# Design review of a nanobody against barstar

The site on the barnase inhibitor barstar from Actinomadura coerulea posed a problem of mixed chemistry. Its helices displayed tryptophan, leucine and isoleucine among carboxylates and arginines, so a binder had to cover nonpolar surface while accommodating charges of both signs.

Target sequence: MTSPPHWLTLTSDPVPGAVDGHACRTRAAFFHEAARALDLPDYFGHNWDALLDCLRDLDQPALTVARADELLAEEDPRDLAILLEILAEREVPTTFAAAPERMPVLRTRLAAALP

Starting nanobody (VHH): EVQLQASGGGLVQAGGSLRLSCAASGRTSTLRGIAWFRQAPGKEREFVTAIRWSDGSTSYTDSVKGRFTISRDNAKNTVYLEMNSLKPEDTAVYYCATSYSDDLRDLARPSKLRYWGQGTQVTVSS

Modelled complex:
Amino acid sequence: MTSPPHWLTLTSDPVPGAVDGHACRTRAAFFHEAARALDLPDYFGHNWDALLDCLRDLDQPALTVARADELLAEEDPRDLAILLEILAEREVPTTFAAAPERMPVLRTRLAAALP
Amino acid sequence: EVQLQASGGGLVQAGGSLRLSCAASGRTSTLRGIAWFRQAPGKEREFVTAIRWSDGSTSYTDSVKGRFTISRDNAKNTVYLEMNSLKPEDTAVYYCATSYSDDLRDLARPSKLRYWGQGTQVTVSS
């Protein structure tokens, strides 16, 4: 994998207050948790285009995901690629955490999804 | 971002056929579906057809059902629009567009589409 972009940090350290990737293996579950974690407005439409629009309007958004190796793991890989493109637009500071033994899985998925 | 390029337009007599192409480039790993719209002179842009990338599911506006066929080539990141039994009312500039949605109903709504290709002219003479 090439080096991750500067806005994305990978860690095996504990990350308090994170969106739990284990709870977000599907797109629908991720939108629910992201709405809470990012304090998205009530009109958020729970889709990728809506997330992009909301993130453009937020003041200094940041995202932390625990067990990130499981994030969107039940979905088509295009979903992770879309999430990463959306975060990249504003270079949203993002931390993906995974256990050391799961880090290779995460890195492989990121290599396929990042440009 | 994804970039789209529509091509294959031309002049054809009524009853004839044309094949349009919409080639996607750039960040094609985010491509979820492609829709075709058309705009006749003095009219609003209208939905023609769309295809979901993952499973090839399609939708068509009523006036083109049975005459137009949309298909995809995943290896080339290209969508094709086969137009048969063309009528003068099919004359328009044809555009392809996409968004992050894989919902065919979203792909039919121009306000839901984020990336648009340049158009290709189709002219059907009587």

Residues are numbered sequentially along each chain, not by an antibody scheme. Binding was never measured, and every structure and outcome described here was a computed prediction.

The starting design engaged the site through CDR1 and CDR3. Each mutant was made from the best design so far and compared with it.

1. S101K placed a lysine in CDR3, where the serine had made a backbone hydrogen bond to target D49. The mutation was predicted to impair binding. The mutant could not be placed reliably on the target, so the cause was uncertain, but a nearby carboxylate was evidently not enough to make a long cation useful here.

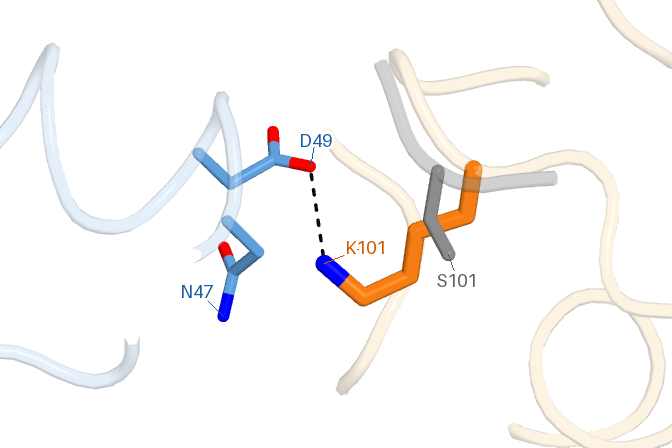
S101K is shown beside target N47 and D49, with the old side chain in gray, the new one in orange and target residues in blue. Dashes in these pictures mark polar contacts in a single prediction; the description keeps to bonds found in a majority of the models.

2. S99L enlarged a CDR3 serine that only grazed target D49. Predicted binding was essentially unchanged, and the serine stayed. The leucine packed against D49 and the backbone of binder E1 bonded to target E85, but binder T30 and Y100 lost their contacts with E85. These changes may have cancelled out.

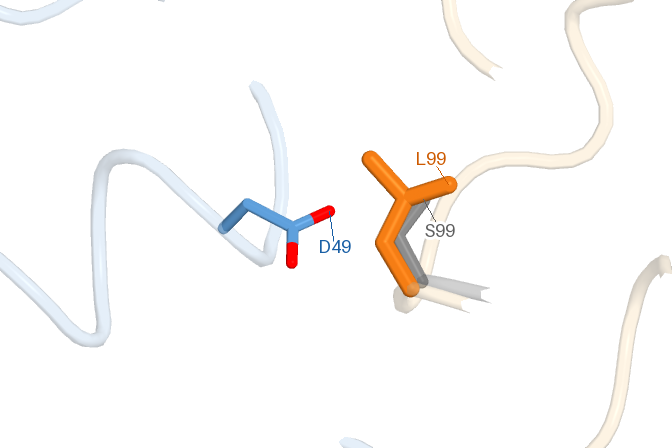
S99L is shown with target D49.

3. D102N removed the charge from a CDR3 aspartate that had formed a salt bridge with target R27. This mutant was a poorer predicted binder and gave no dependable pose. Since asparagine has nearly the same shape as aspartate, the negative charge was probably what mattered.

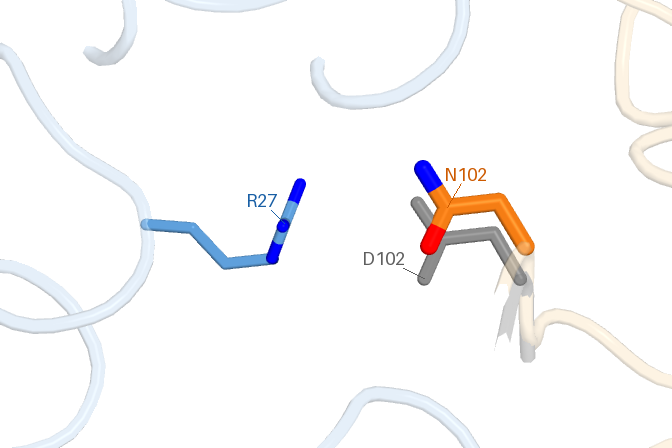
D102N is shown with target R27.

4. Y100L replaced the CDR3 tyrosine that lay against target W48, D49, I82, E85 and I86, and that hydrogen-bonded to E85 and, through its backbone, to D49. The mutation was computed to be strongly unfavorable. No convincing complex emerged. Leucine is hydrophobic but shorter and branched, and it probably could not cover the patch spanned by the flat ring.

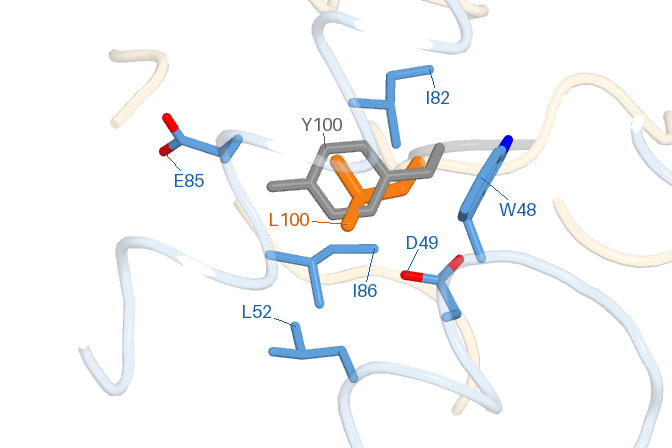
Y100L is shown among target W48, D49, L52, I82, E85 and I86.

5. R32G removed a CDR1 side chain that packed against target R78 and I82 and formed a salt bridge with D79, while lying near the like charge of target R27. Predicted binding held about level, and the mutation was not kept. Glycine scarcely reached R78. That target arginine gained backbone hydrogen bonds from binder T30 and Y100 and a salt bridge with D102, but lost its bonds to binder T28 and S29. Either this rearrangement compensated, or the benefits of binder R32 had already been offset by repulsion.

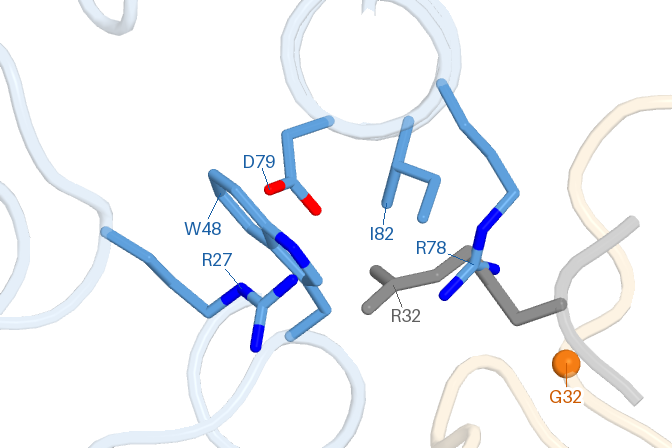
R32G is shown with target R27, W48, R78, D79 and I82.

6. R114D reversed the charge of a CDR3 arginine that formed salt bridges with target D49 and D53, bonded to the D49 backbone and packed against D49 and L52, with target R56 nearby. The result was a far poorer predicted binder, with no trustworthy placement. The likely cause was that a short carboxylate facing two target aspartates turned attraction into repulsion.

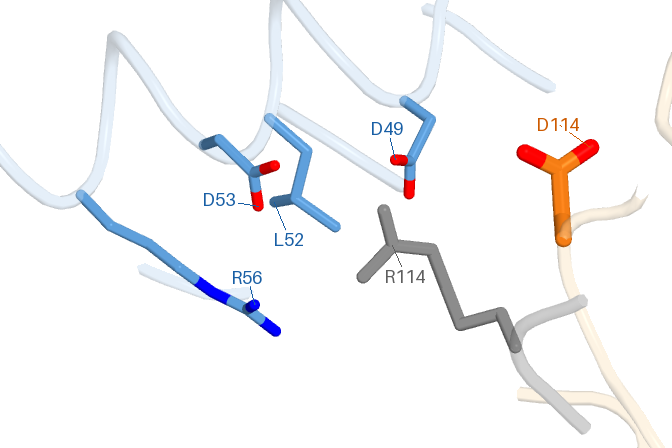
R114D is shown with target D49, L52, D53 and R56.

7. S29N changed a CDR1 serine whose one interaction was a backbone hydrogen bond to target R78. The mutation was predicted to improve binding greatly, and this mutant became the best design so far. Asparagine kept that bond and added hydrogen bonds to the backbone of target A112 and A113, at the end of the C-terminal helix. Its longer amide side chain probably provided an anchor beyond serine's reach. Meanwhile target E85 lost its contacts with binder T30 and Y100 and gained a bond to the backbone of binder E1.

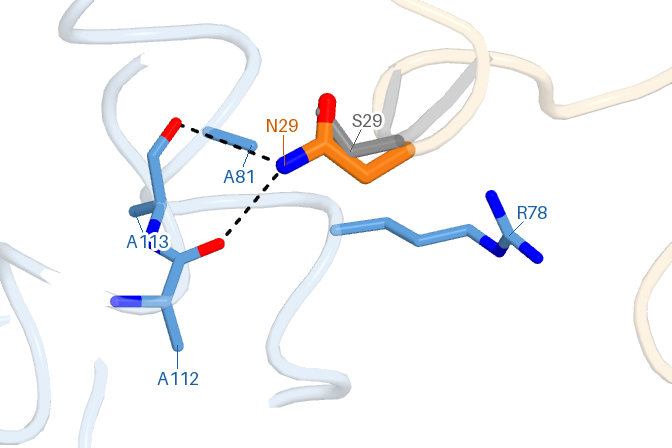
S29N is shown with target R78, A81, A112 and A113.

8. N29M put a nonpolar side chain in place of the amide that bonded to target A112 and A113. The modelled interface deteriorated, so asparagine was retained. Methionine kept the backbone bond to target R78 and packed against A81 and A113, while target E85 returned from binder E1 to Y100. Packing apparently could not replace the hydrogen bonds to the target backbone.

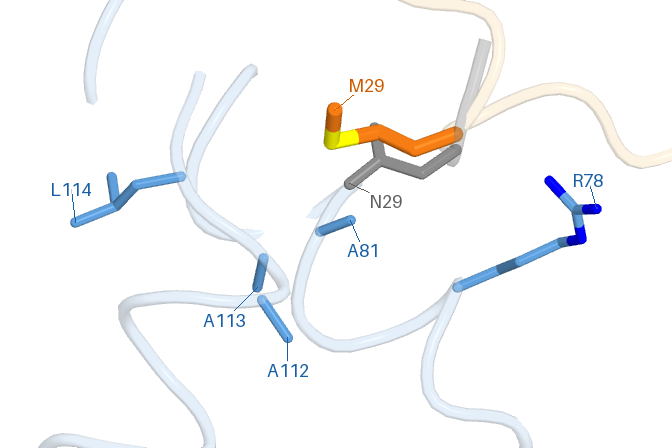
N29M is shown with target R78, A81, A112, A113 and L114.

9. S99N introduced an amide at the CDR3 serine that brushed target D49. The computed effect was neutral, and the mutation was set aside. Asparagine made equally marginal contact, which suggested that it added little. Binder N29 lost its backbone bond to target R78 at no evident cost.

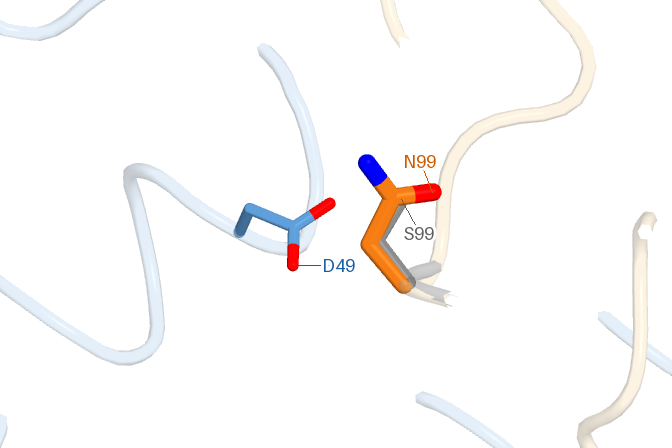
S99N is shown with target D49.

10. L31I swapped one isomer for another at a CDR1 position that met the target only through a backbone hydrogen bond to R78. Predicted binding stayed about the same, and leucine remained. The bond persisted, as was plausible for a contact that did not involve the binder's side chain.

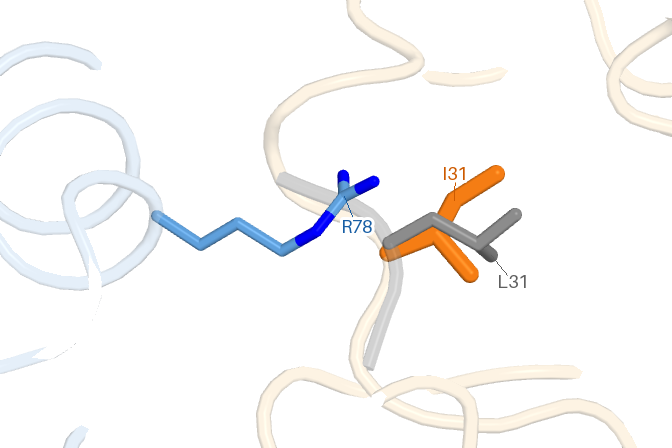
L31I is shown with target R78.

11. D106Q neutralized a CDR3 aspartate that had no persistent contact with the target. The mutant was neither a better nor a poorer predicted binder and was not carried forward. Glutamine found no steady partner either, consistent with a position outside the interface.

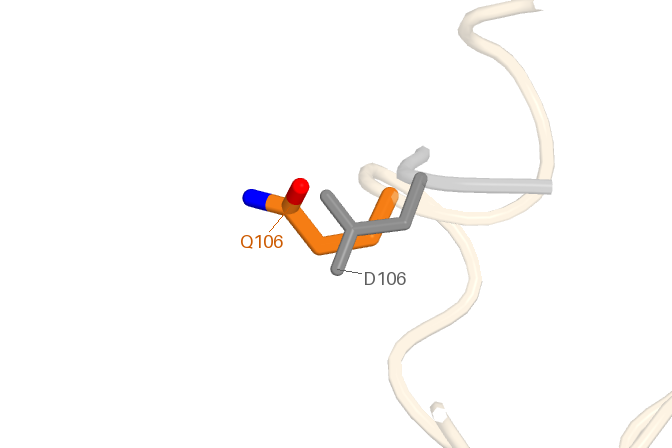
D106Q is shown with no target residue close enough to be drawn.

12. Y100M substituted a flexible chain for the CDR3 tyrosine, which in the best design so far rested on target W48, D49, I82 and I86 and made a backbone bond to D49. It was predicted to impair binding severely. No reliable pose was obtained. As with leucine, hydrophobicity alone seemed insufficient without the breadth and rigidity of the ring.

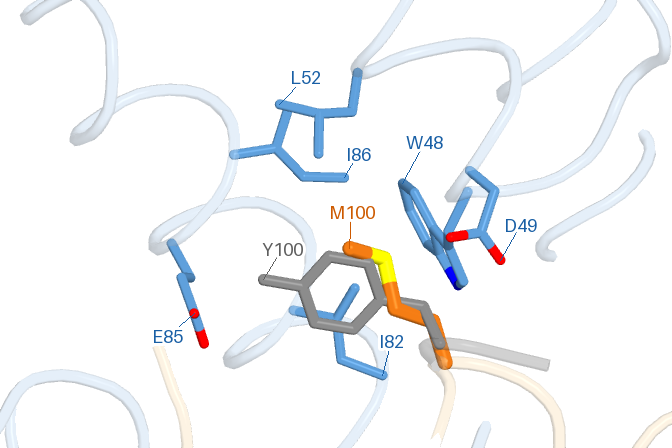
Y100M is shown among target W48, D49, L52, I82, E85 and I86.

13. Y100R put a positive charge in place of the same tyrosine, which covered target W48, I82 and I86 beside acidic D49. This was computed to be highly unfavorable, and the binding mode was left undefined. Any attraction to nearby carboxylates presumably failed to repay the loss of the ring and the cost of bringing a charge onto nonpolar surface.

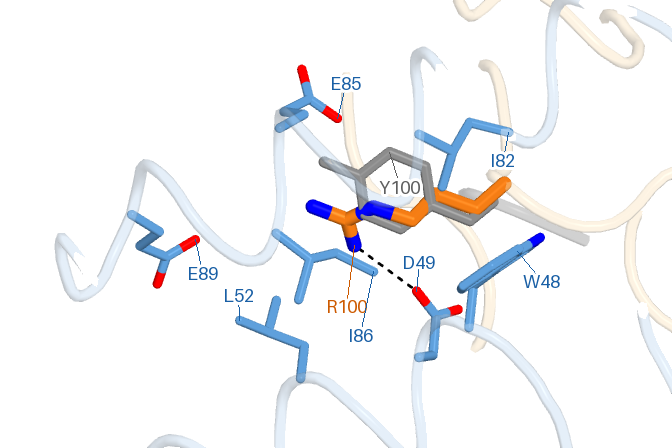
Y100R is shown among target W48, D49, L52, I82, E85, I86 and E89.

14. R27T shortened the binder's CDR1 arginine that formed a salt bridge with target E85, packed against E85 and P115, and bonded to the backbone of A81 and A113. The modelled interface improved, making R27T+S29N the best design so far. Threonine packed against E85 and hydrogen-bonded to it. Binder T30 and Y100 regained their E85 contacts, while binder E1 lost its bond to E85 and N29 its bond to target A112. The smaller residue may have let both loops settle around the glutamate, outweighing the lost salt bridge.

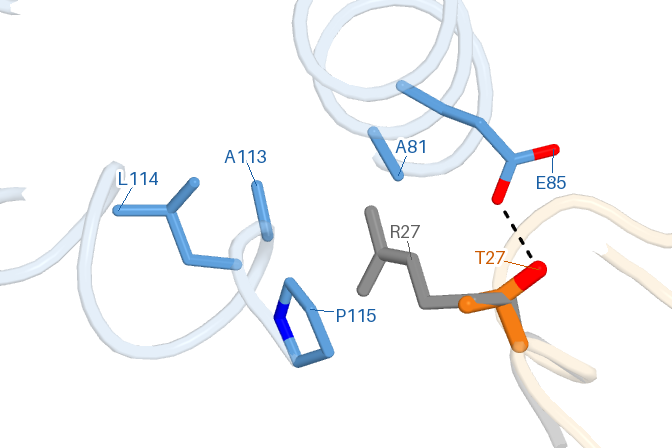
Binder mutation R27T is shown with target A81, E85, A113, L114 and P115.

15. L31I was made again, now with threonine at binder position 27, where the leucine still offered just a backbone bond to target R78. This time the mutant was a poorer predicted binder and was dropped. The bond survived and no other contact changed, so the contacts did not explain the result. A mutation tolerated in one background had proved costly in a close relative.

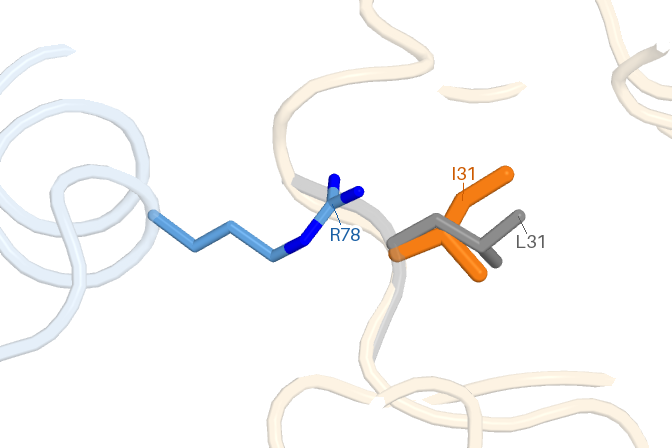
L31I is shown beside target R78.

16. N29S restored the original CDR1 serine in place of the asparagine, which bonded to the backbone of target A113 and, through its own backbone, to R78. The reversion was computed to be unfavorable, and asparagine stayed. Serine kept only the R78 bond. With no other contact altered, this supported the inference that reaching the target's C-terminal backbone gave asparagine its value.

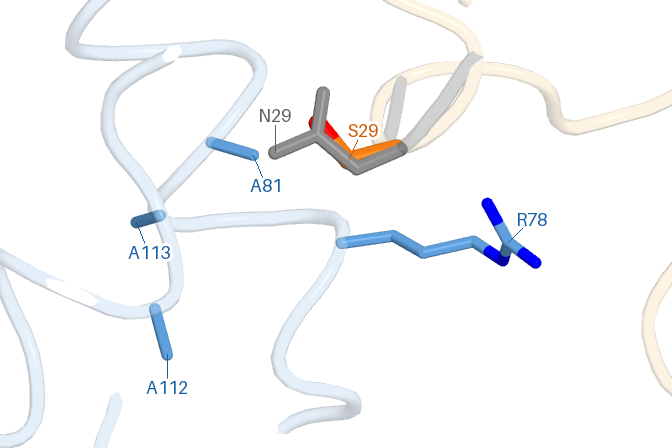
N29S is shown with target R78, A81, A112 and A113.

17. T30W placed a bulky indole where a CDR1 threonine nestled against target A81, I82 and E85. The mutation was predicted to impair binding and was not kept. Tryptophan touched the same residues, and binder T27 reached target P115. However, binder T28 and N29 lost their backbone bonds to target R78, and Y100 lost its hydrogen bond to E85. Like charges also drew together, binder E1 with target E89 and binder R72 with target R78. The extra bulk probably shifted the nanobody out of its fit.

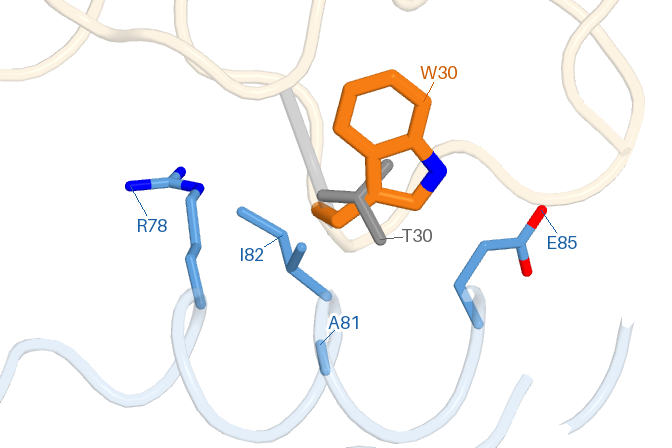
T30W is shown with target R78, A81, I82 and E85.

18. R32L put a nonpolar residue in place of the CDR1 arginine that paired with target D79, lay against R78 and I82, and sat near target R27. The mutant was a better predicted binder and was adopted. Leucine preserved the packing against R78 and I82 while shedding both the salt bridge and the nearby like charge. Binder S99 gained a hydrogen bond to target D49, and binder N29 recovered its bond to A112 but lost its backbone bond to R78. Given the neutral result with glycine in an earlier background, the advantage probably came from removing the charge while keeping the packing.

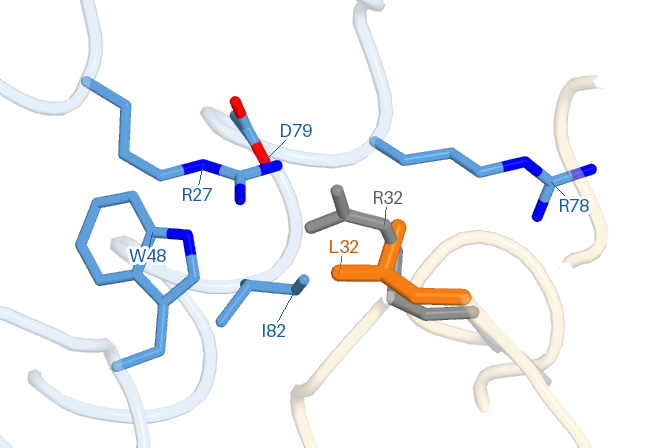
R32L is shown with target R27, W48, R78, D79 and I82.

The best design overall was R27T+S29N+R32L, a far better predicted binder than the starting nanobody, with a confidently modelled interface.

Final sequence: EVQLQASGGGLVQAGGSLRLSCAASGTTNTLLGIAWFRQAPGKEREFVTAIRWSDGSTSYTDSVKGRFTISRDNAKNTVYLEMNSLKPEDTAVYYCATSYSDDLRDLARPSKLRYWGQGTQVTVSS

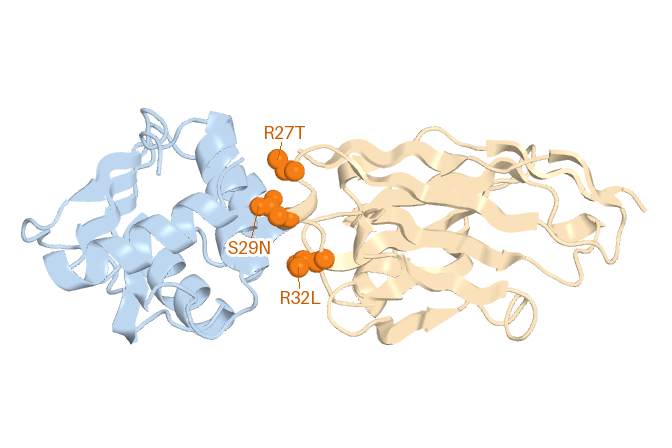
The whole final complex is shown with the target in pale blue, the binder in pale orange and the side chains changed by R27T+S29N+R32L as orange spheres.

In CDR3, the predictions favored tyrosine at position 100 over the target's W48, I82 and I86 patch, supported by complementary charges: aspartate at 102 for target R27, and arginine at 114 for target D49 and D53. Positions 99 and 106 tolerated the substitutions tried but gained nothing from them.

In CDR1, they favored a small hydrogen-bonding threonine at 27 beside target E85, asparagine at 29 to reach the backbone of target A112 and A113, compact threonine at 30, and uncharged leucine at 32 against target R78 and I82. The loop's backbone held R78 through positions 28 and 31, with leucine the safer choice at 31.

The predictions argued against an aliphatic or cationic replacement for binder Y100, lysine at 101, a neutral amide at 102 and an acid at 114. They also disfavored giving up the amide at 29 or crowding position 30 with a large ring.